The target is a putative hypoxanthine phosphoribosyltransferase from Methanosarcinales.

Target sequence (residues named without a prefix): MRQESLVTKYDYDFENDSIFFYGSNKKYRSSIDLDGIILDIGEDDQIMAIEILDASNRFNLAKEDLRNIKYFEARIEVSEENIRLTMKMSVNKRNKLVDKGLDALGLNSINLPISTQGIELNC

Starting antibody Fv (heavy chain H: and light chain L:, each numbered sequentially): VH: EVQLVQSGAEVKKPGESLKISCKGSGYREIVYIYGWVRQMPGKGLEWMGYILLYNSKTRYSEKFKVQVTISADKSISTAYLQWSSLKASDTAMYYCARFVRFPSADEDYDVWGQGTLVTVSS VL: DIVMTQTPLSLSVTPGQPASISCRSSQSLLDDFGNEKLHWYLQKPGQSPQLLIYEASNRASGVPDRFSGSGSGTDFTLKISRVEAEDVGVYYCMQQVRTPYTFGQGTKVEIK

The predicted pose of the binder on its target:
């Protein structure tokens, strides 16, 4: 069964170079830090938001490009010991879409149930 | 509820150094900006600067840039405001505030500490 | 620096009557994502400031609905539909669109 998107919008802090994907109606429970990629977890153990710190460097884009994100998706794979995150993003640069990807791996530090979750945002 | 707890009131003499603290609690502390706000006796609020706990990046109001140092220890969710040589004109109430960089659903509003009164007199 | 100008600087109000405070900025407070980065704070006597309104028009949690904010760009207004005794204090607007963040001068509200 296909789930609806868990996020509905994003914001970019140009001064501090961080992207925040958010807009779920979930009640916040906790966060997991994957070395500067922050997963916000709702009370239902599902991802409710993602913050990507140092984003221009991580995606190898200019900070100005991050004001023009057109598509974002993330796949979050939770195993007993680990969380694997795979992200894809498209930005509009001079009327052309430029695609970027980023992977992260970290510990399942708060013992989330084994699952696979998806986030998709069209801007 | 999220709280910011500041260090206690200080009475100092001109020329002395001082470092006051602001400790936060709650989730996601490393992604917040911690600001410092001065209120001189009988006056309004003046933003001094902030620090982002994640990378210790600071921004200062030009007025305060050479007068104070803002720093942090992210392992204990604590921000600091420091003077190397106090002046009588530094007498004021100093607030820390956790400013939210992004809107969030329910719990990510600005939070202010209780204030630290600094009195500098001979 | 963005200059924030509040009017009036002082307001004496009969209980139950409305109050209105204006905040004007020297530059637009609208960010690239359509958010008005203008916030209103109340500092009650002897207390720390507390957030009333964020992003021009949104009430912070626990703030009574007699408080409302409006405006865009460079002109913003805080309204109190019926002033109560607990509303006394100094009201500040603050911009968060660009460092250095700046406050208005404050508007002292008193009960007549």
């Amino acid at each position: 069964m296909r789930q609806e998107s868990l996020v509905t919008k994003y914001d970019y802090d140009f001064e501090n170079d961080s992207i925040f994907f958010y807009g779920s109606n979930k009640k916040y429970r906790s966060s997991i830090d994957l070395d500067g990629i922050i997963l916000d977890i709702g009370e239902d153990d599902q991802i409710m938001a993602i913050e990507i710190l140092d984003a221009s460097n991580r995606f190898n884009l200019a900070k100005e490009d991050l004001r023009n994100i057109k598509y974002f998706e993330a796949r979050i794979e939770v195993s007993e010991e680990n969380i694997r995150l795979t992200m894809k993003m498209s930005v509009n640069k001079r009327n052309k879409l430029v695609d970027k990807g980023l992977d992260a791996l970290g510990l399942n530090s708060i013992n989330l149930p084994i699952s696979t979750q998806g986030i998709e945002l069209n801007c | 509820e999220v709280q910011l707890v500041q260090s206690g009131a200080e009475v100092k003499k001109p020329g002395e150094s001082l470092k006051i603290s602001c400790k936060g609690s709650g989730y996601r502390e490393i992604v917040y900006i911690y600001g410092w706000v001065r209120q001189m006796p009988g006056k309004g609020l003046e933003w001094m600067g902030y620090i982002l706990l994640y990378n210790s990046k600071t921004r200062y109001s030009e007025k305060f840039k050479v007068q104070v140092t803002i720093s942090a220890d992210k392992s204990i969710s604590t921000a600091y405001l420091q003077w190397s040589s106090l002046k009588a004109s530094d007498t004021a109430m100093y607030y820390c505030a956790r400013f939210v960089r992004f809107p969030s659903a329910d719990e990510d509003y600005d939070v202010w500490g209780q204030g630290t009164l600094v009195t500098v007199s001979s | 620096d963005i200059v924030m100008t509040q009017t009036p600087l002082s307001l004496s109000v009969t209980p139950g009557q409305p109050a209105s405070i204006s905040c004007r900025s020297s530059q637009s407070l609208l960010d690239d994502f359509g958010n008005e980065k203008l916030h209103w704070y109340l500092q009650k006597p002897g207390q720390s400031p507390q957030l009333l309104i964020y992003e021009a028009s949104n009430r912070a949690s626990g703030v009574p609905d007699r408080f409302s904010g409006s405006g865009s760009g460079t002109d913003f207004t805080l309204k109190i539909s019926r002033v109560e005794a607990e509303d006394v204090g100094v009201y500040y607007c603050m911009q968060q669109v660009r460092t250095p963040y700046t406050f208005g001068q404050g508007t002292k509200v008193e009960i007549k």

All structures and outcomes here come from computational prediction, and none has been confirmed by experiment.

## Variant 1

In the starting design, which serves as the reference, L:Asp32 lies against target Arg67 and forms a salt bridge with it. What does phenylalanine in place of L:Asp32 do?

Predicted affinity is much lower, and no reliable binding geometry emerges. In this setting, the ring probably gains nothing to offset the lost charge pair.

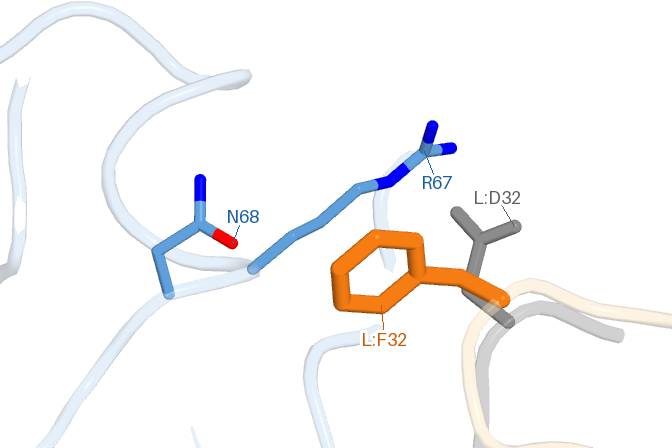
Phenylalanine (orange) in place of L:Asp32 (gray), with target Arg67 and Asn68 in blue. In every panel, a dashed line is a polar contact in that particular model; the text goes by what most predictions agree on, which may be fewer bonds.

## Variant 2

H:Ile33 grazes Asn16, H:Tyr54 rests on Gly36 and Leu53 and hydrogen-bonds to Arg58, and H:Arg59 bonds to the Glu15 backbone. What follows from tyrosine in place of H:Ile33, glutamate in place of H:Tyr54 and threonine in place of H:Arg59?

This is a far poorer predicted binder, with uncertain contacts. Trading a ring for an acid near an acidic surface may contribute, though no mutation is isolated.

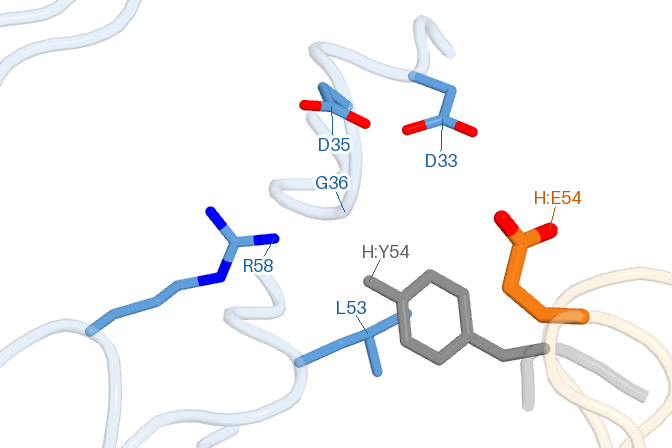
Glutamate in place of H:Tyr54, overlaid on the reference pose near target Asp33, Gly36, Leu53 and Arg58.

## Variant 3

H:Arg28 touches target Tyr28 and forms salt bridges with Asp40 and Glu51, while H:Tyr50 hydrogen-bonds to Glu15 and Asn16. How does the design fare with phenylalanine in place of H:Tyr50 and glutamine in place of both H:Arg28 and H:Tyr54?

Predicted binding is greatly reduced. The antibody cannot be placed reliably, perhaps because salt bridges, hydrogen bonds and ring packing are removed together.

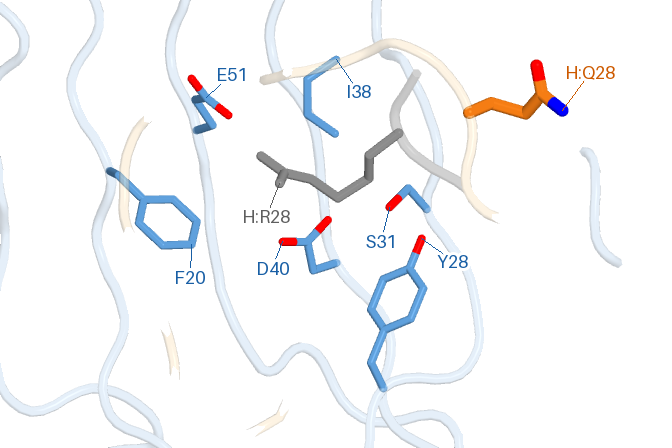
Glutamine in place of H:Arg28, overlaid on the reference pose near target Tyr28, Asp40 and Glu51.

## Variant 4

L:Asn35 only brushes Asp11. What is the effect of tyrosine in place of L:Asn35?

The mutation is predicted to destabilize the complex. The resulting pose is uncertain, and the faint original contact does not explain the loss.

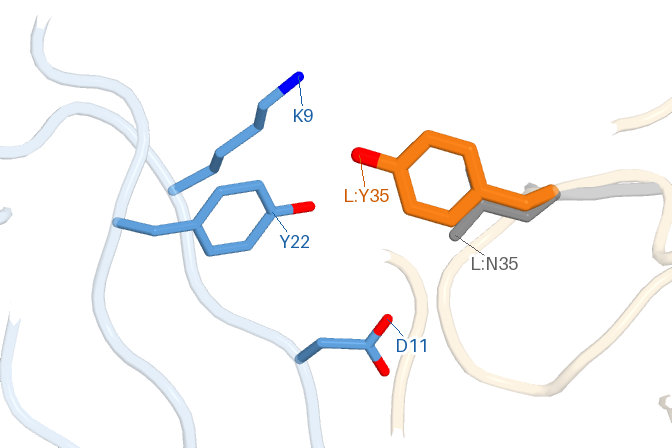
Tyrosine in place of L:Asn35, overlaid on the reference pose near target Lys9, Asp11 and Tyr22.

## Variant 5

H:Tyr27 leans on target Tyr28, H:Tyr50 bonds to Glu15 and Asn16, L:Asp32 pairs with Arg67, and H:Ala105 has no lasting contact. What comes of threonine in place of H:Tyr27, histidine in place of H:Tyr50, aspartate in place of H:Ala105 and tyrosine in place of L:Asp32?

The variant is inferior by the score and has no dependable pose. Lost aromatic packing and charge pairing are both possible causes.

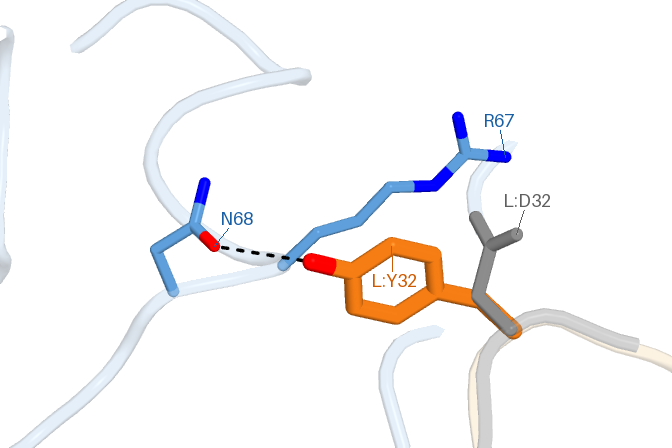
Tyrosine in place of L:Asp32, with target Arg67 and Asn68.

## Variant 6

L:Phe33 lies along Tyr10, Asp11 and Tyr12, H:Arg28 pairs with Asp40 and Glu51, and H:Tyr54 covers Gly36 and Leu53. What about lysine in place of H:Arg28, alanine in place of H:Tyr54 and tyrosine in place of L:Phe33?

Predicted affinity is far lower, and the new contacts are unresolved. Alanine removes the most packing surface, but the two conservative mutations may also cost something.

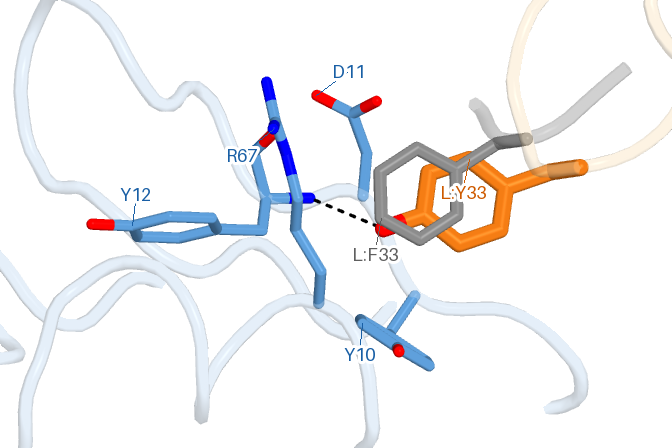
Tyrosine in place of L:Phe33, with target Tyr10, Asp11 and Tyr12.

## Variant 7

H:Arg101 hydrogen-bonds to Ser18 and forms salt bridges with Asp13 and Glu51; H:Arg28 and L:Asp32 also pair with target charges. What happens with methionine in place of H:Arg28, asparagine in place of H:Arg101 and tryptophan in place of L:Asp32?

The set is predicted to destabilize the complex severely. No clear pose remains, plausibly because so much charge pairing disappears at once.

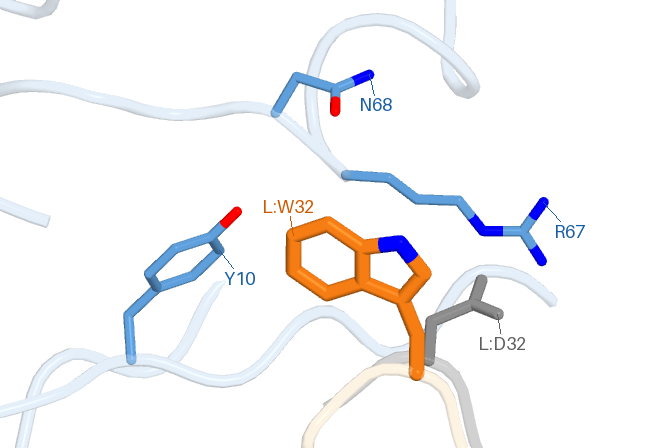
Tryptophan in place of L:Asp32, overlaid on the reference pose near target Tyr10, Arg67 and Asn68.

## Variant 8

H:Phe102 sits against Asp11, Asp13, Phe20 and Glu51, H:Tyr50 bonds to Glu15 and Asn16, and L:Asn35 skims Asp11. How do leucine in place of H:Tyr50, isoleucine in place of H:Phe102 and valine in place of L:Asn35 perform?

They give a poorer predicted binder whose placement is unsure. These aliphatic side chains offer neither hydrogen bonds nor a flat ring, which may account for it.

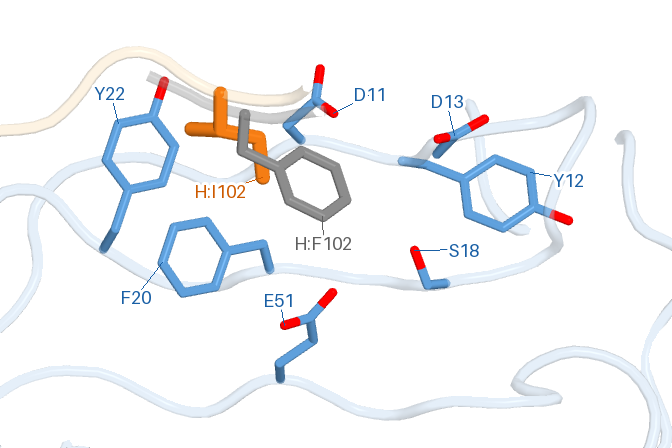
Isoleucine in place of H:Phe102, with target Asp11, Asp13, Phe20 and Glu51.

## Variant 9

H:Arg28 reaches both Asp40 and Glu51. What does lysine in place of H:Arg28 do alone?

Predicted binding is reduced, with no trustworthy pose. Since the charge is kept, arginine's longer reach and forked tip probably matter for engaging both acids.

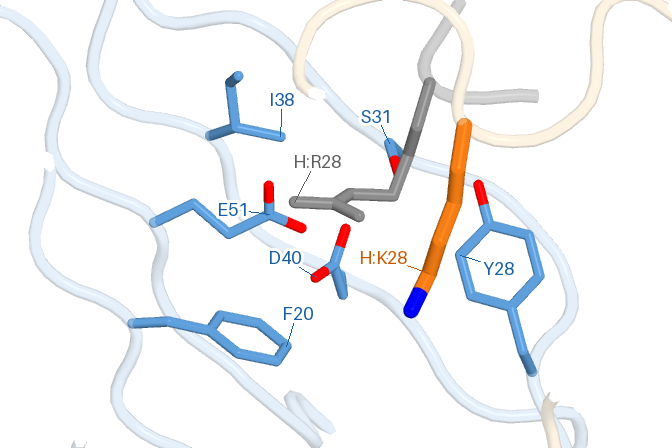
Lysine in place of H:Arg28, with target Tyr28, Asp40 and Glu51.

## Variant 10

H:Tyr27 and H:Arg28 both touch target Tyr28, and H:Arg59 bonds to the Glu15 backbone. What results from aspartate in place of H:Tyr27, phenylalanine in place of H:Arg28 and asparagine in place of H:Arg59?

By the score, this variant is far inferior. Its contacts are uncertain, but a more negative loop likely suits Asp40 and Glu51 poorly.

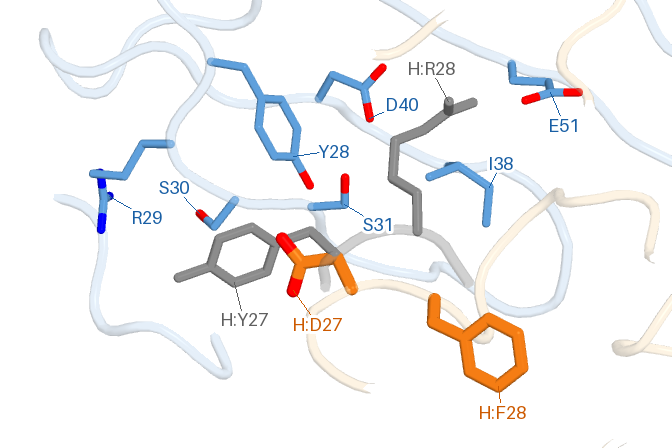
Phenylalanine in place of H:Arg28 and aspartate in place of H:Tyr27, overlaid on the reference pose near target Tyr28, Asp40 and Glu51.

## Variant 11

H:Val31 nestles against Ile38, Glu51 and Leu53. How does tyrosine in place of H:Val31 compare?

Predicted affinity is lower, and the antibody has no settled position. The ring may be too bulky for this site.

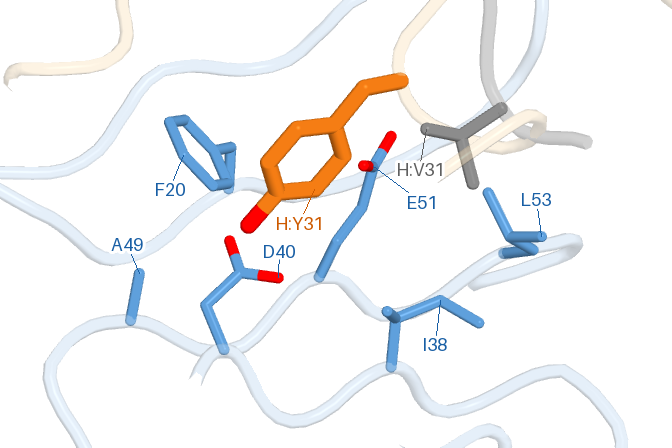
Tyrosine in place of H:Val31, overlaid on the reference pose near target Ile38, Glu51 and Leu53.

## Variant 12

H:Val31 meets the Ile38 patch, H:Tyr50 the Glu15 loop and L:Phe33 the Asp11 strand. What is the effect of asparagine in place of H:Val31, arginine in place of H:Tyr50 and histidine in place of L:Phe33?

The result is a poorer predicted binder without a reliable pose. A polar group against Ile38 and Leu53 could be unfavorable, although the three effects cannot be separated.

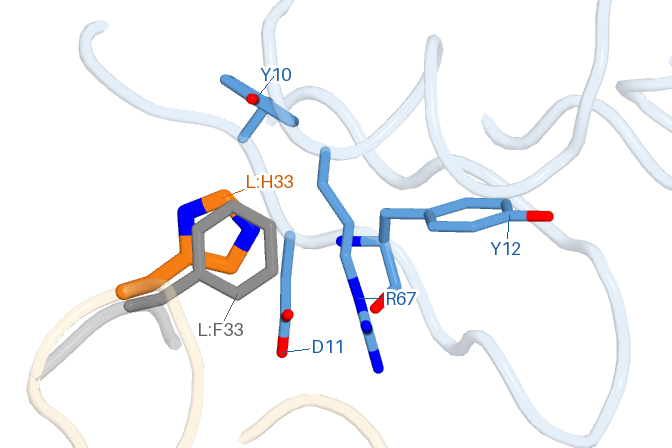
Histidine in place of L:Phe33, with target Tyr10, Asp11 and Tyr12.

## Variant 13

The L:Phe33 ring spans Tyr10, Asp11 and Tyr12. What does asparagine in place of L:Phe33 do?

Predicted binding is greatly improved, and this variant becomes the reference. L:Asn33 touches Asp11 and hydrogen-bonds to the Tyr12 backbone. Elsewhere, new packing joins H:Ile30 to Ile38, H:Arg59 to Glu15 and H:Ser104 to Phe20. A small amide probably satisfies the strand's exposed backbone in a way phenylalanine cannot.

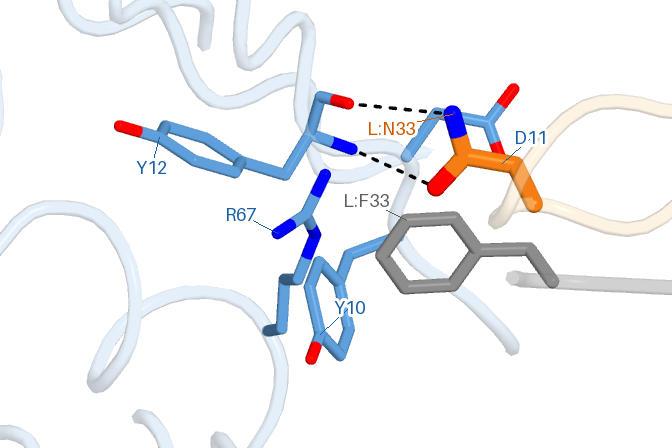
Asparagine in place of L:Phe33, with target Tyr10, Asp11 and Tyr12.

## Variant 14

Beside L:Asn33, L:Asp32 still forms its salt bridge with Arg67. How does phenylalanine in place of L:Asp32 fare now?

Predicted affinity is much lower, so the reference stands. The ring only grazes Tyr10, Asp11 and Tyr12, and the pose moves. H:Tyr54 and H:Lys57 gain contacts, but H:Arg28 loses its bridge to Glu51, and H:Val31 leaves Ile38 and Glu51. Here the ring apparently fails to replace the anchor it removes.

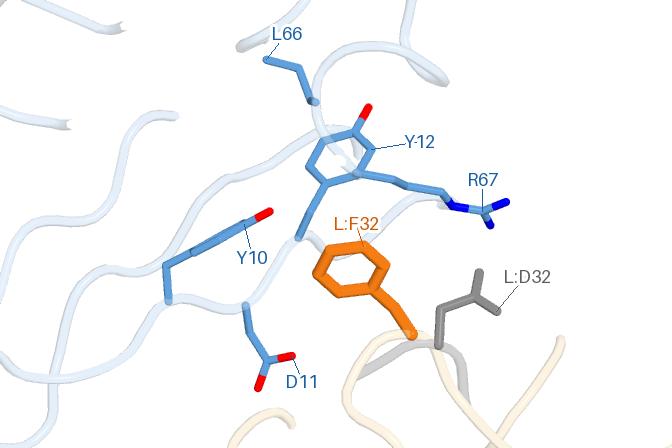
Phenylalanine in place of L:Asp32, with target Tyr10, Asp11, Tyr12 and Arg67.

## Variant 15

In the reference, L:Asp32 pairs with Arg67, L:Asn35 hydrogen-bonds to Asp11, and H:Val100 has no regular target partner. What comes of glycine in place of H:Val100, phenylalanine in place of L:Asp32 and tyrosine in place of L:Asn35?

Together they are predicted to stabilize the complex, and all three are carried forward. L:Phe32 settles among Tyr12, Phe14, Glu64, Leu66 and Arg67, with a backbone hydrogen bond to Arg67. L:Tyr35 both bonds to Asp11 and rests on it. H:Arg28 gains Phe20 and H:Tyr54 bonds to the Gly36 backbone, while H:Ile30 and H:Val31 lose some packing.

Seating the phenylalanine likely repays the lost salt bridge. Each light-chain mutation is unfavorable alone in the backgrounds tried, so they may depend on each other or on H:Gly100.

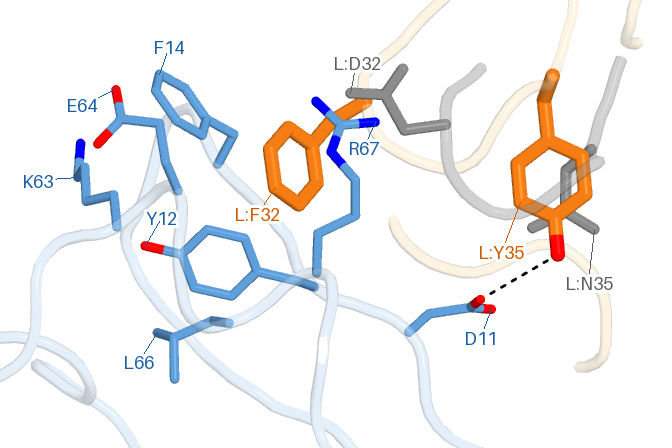
Phenylalanine in place of L:Asp32 and tyrosine in place of L:Asn35, with target Asp11, Tyr12, Phe14, Leu66 and Arg67.

## Variant 16

What happens with alanine in place of H:Tyr32, aspartate in place of H:Asn55, tyrosine in place of H:Ala105 and glutamine in place of L:Glu36, when none of the old residues touches the target consistently?

Predicted affinity is higher, making this the reference. H:Tyr105 lies against Phe20, Tyr22, Met48 and Ala49 and hydrogen-bonds to Asp40, while the other three still lack lasting contacts. H:Val31 regains Leu53 and L:Thr99 engages Glu15, but H:Leu52 leaves Asn16 and L:Tyr101 loses its bond to Glu15. The new ring is a possible cause, though nothing isolates it.

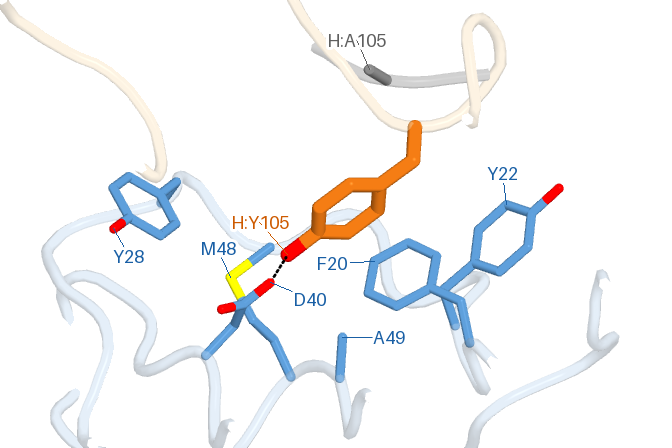
Tyrosine in place of H:Ala105, with target Phe20, Tyr22, Asp40, Met48 and Ala49.

## Variant 17

H:Arg101 pairs with Asp13 and Glu51 and bonds to Ser18, H:Tyr105 covers the Phe20 patch, and H:Asp55 has no stable contact. What follows from asparagine in place of H:Asp55, isoleucine in place of H:Arg101 and alanine in place of H:Tyr105?

This is a better predicted binder and becomes the reference. H:Ile101 rests on Asp13, H:Asn55 and H:Ala105 make no persistent contact, and H:Leu52 returns to Asn16. The contacts do not explain the gain, but it suggests that neither H:Arg101 nor H:Tyr105 is essential here.

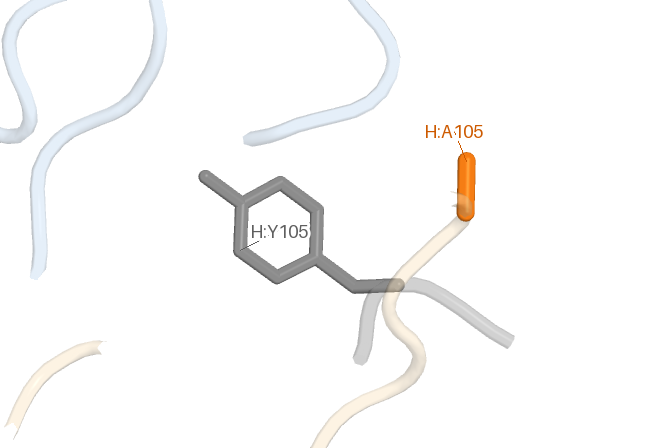
Alanine in place of H:Tyr105, with the previous binder overlaid on the new pose and no target residue near enough to draw.

## What the predictions favor

Variant 17 is the best overall, with predicted binding greatly improved over the start. It carries H:Ala32, H:Gly100, H:Ile101, L:Phe32, L:Asn33, L:Tyr35 and L:Gln36.

Final sequence: VH: EVQLVQSGAEVKKPGESLKISCKGSGYREIVAIYGWVRQMPGKGLEWMGYILLYNSKTRYSEKFKVQVTISADKSISTAYLQWSSLKASDTAMYYCARFGIFPSADEDYDVWGQGTLVTVSS VL: DIVMTQTPLSLSVTPGQPASISCRSSQSLLDFNGYQKLHWYLQKPGQSPQLLIYEASNRASGVPDRFSGSGSGTDFTLKISRVEAEDVGVYYCMQQVRTPYTFGQGTKVEIK

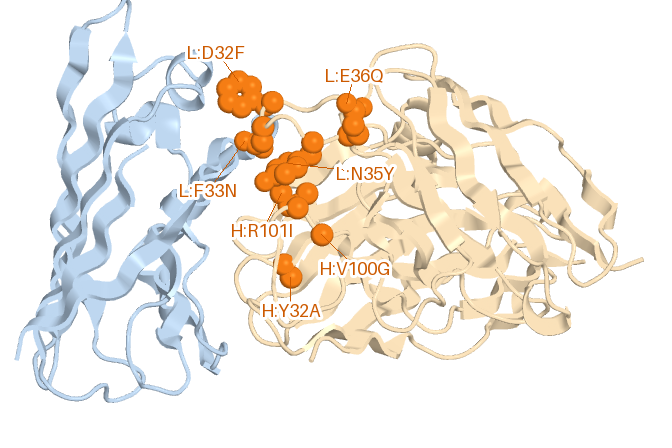
The final complex, with the target pale blue, the binder pale orange and side chains that differ from the start as orange spheres.

On the light chain, the predictions most clearly favor a small amide, L:Asn33, bonding to the target's Tyr12 backbone. They also favor the aromatic pair of L:Phe32, near Phe14 and Leu66, and L:Tyr35, bonding to Lys9 and Asp11, when introduced together with H:Gly100. Without those partners, L:Asp32 and its salt bridge are preferred.

On the heavy chain, they favor H:Arg28 against Asp40 and Glu51, and a compact hydrophobic residue, H:Val31, against Ile38. The best design also keeps aromatic packing through H:Tyr27, H:Tyr54 and H:Phe102, and hydrogen bonds to the Glu15 and Asn16 loop through H:Tyr50, H:Arg59 and L:Thr99, although none of these is tested alone.

The predictions argue against replacing H:Arg28, even with lysine, putting a bulky ring in place of H:Val31 or L:Asn33, and giving up the Arg67 salt bridge for a ring that finds no seat on the target.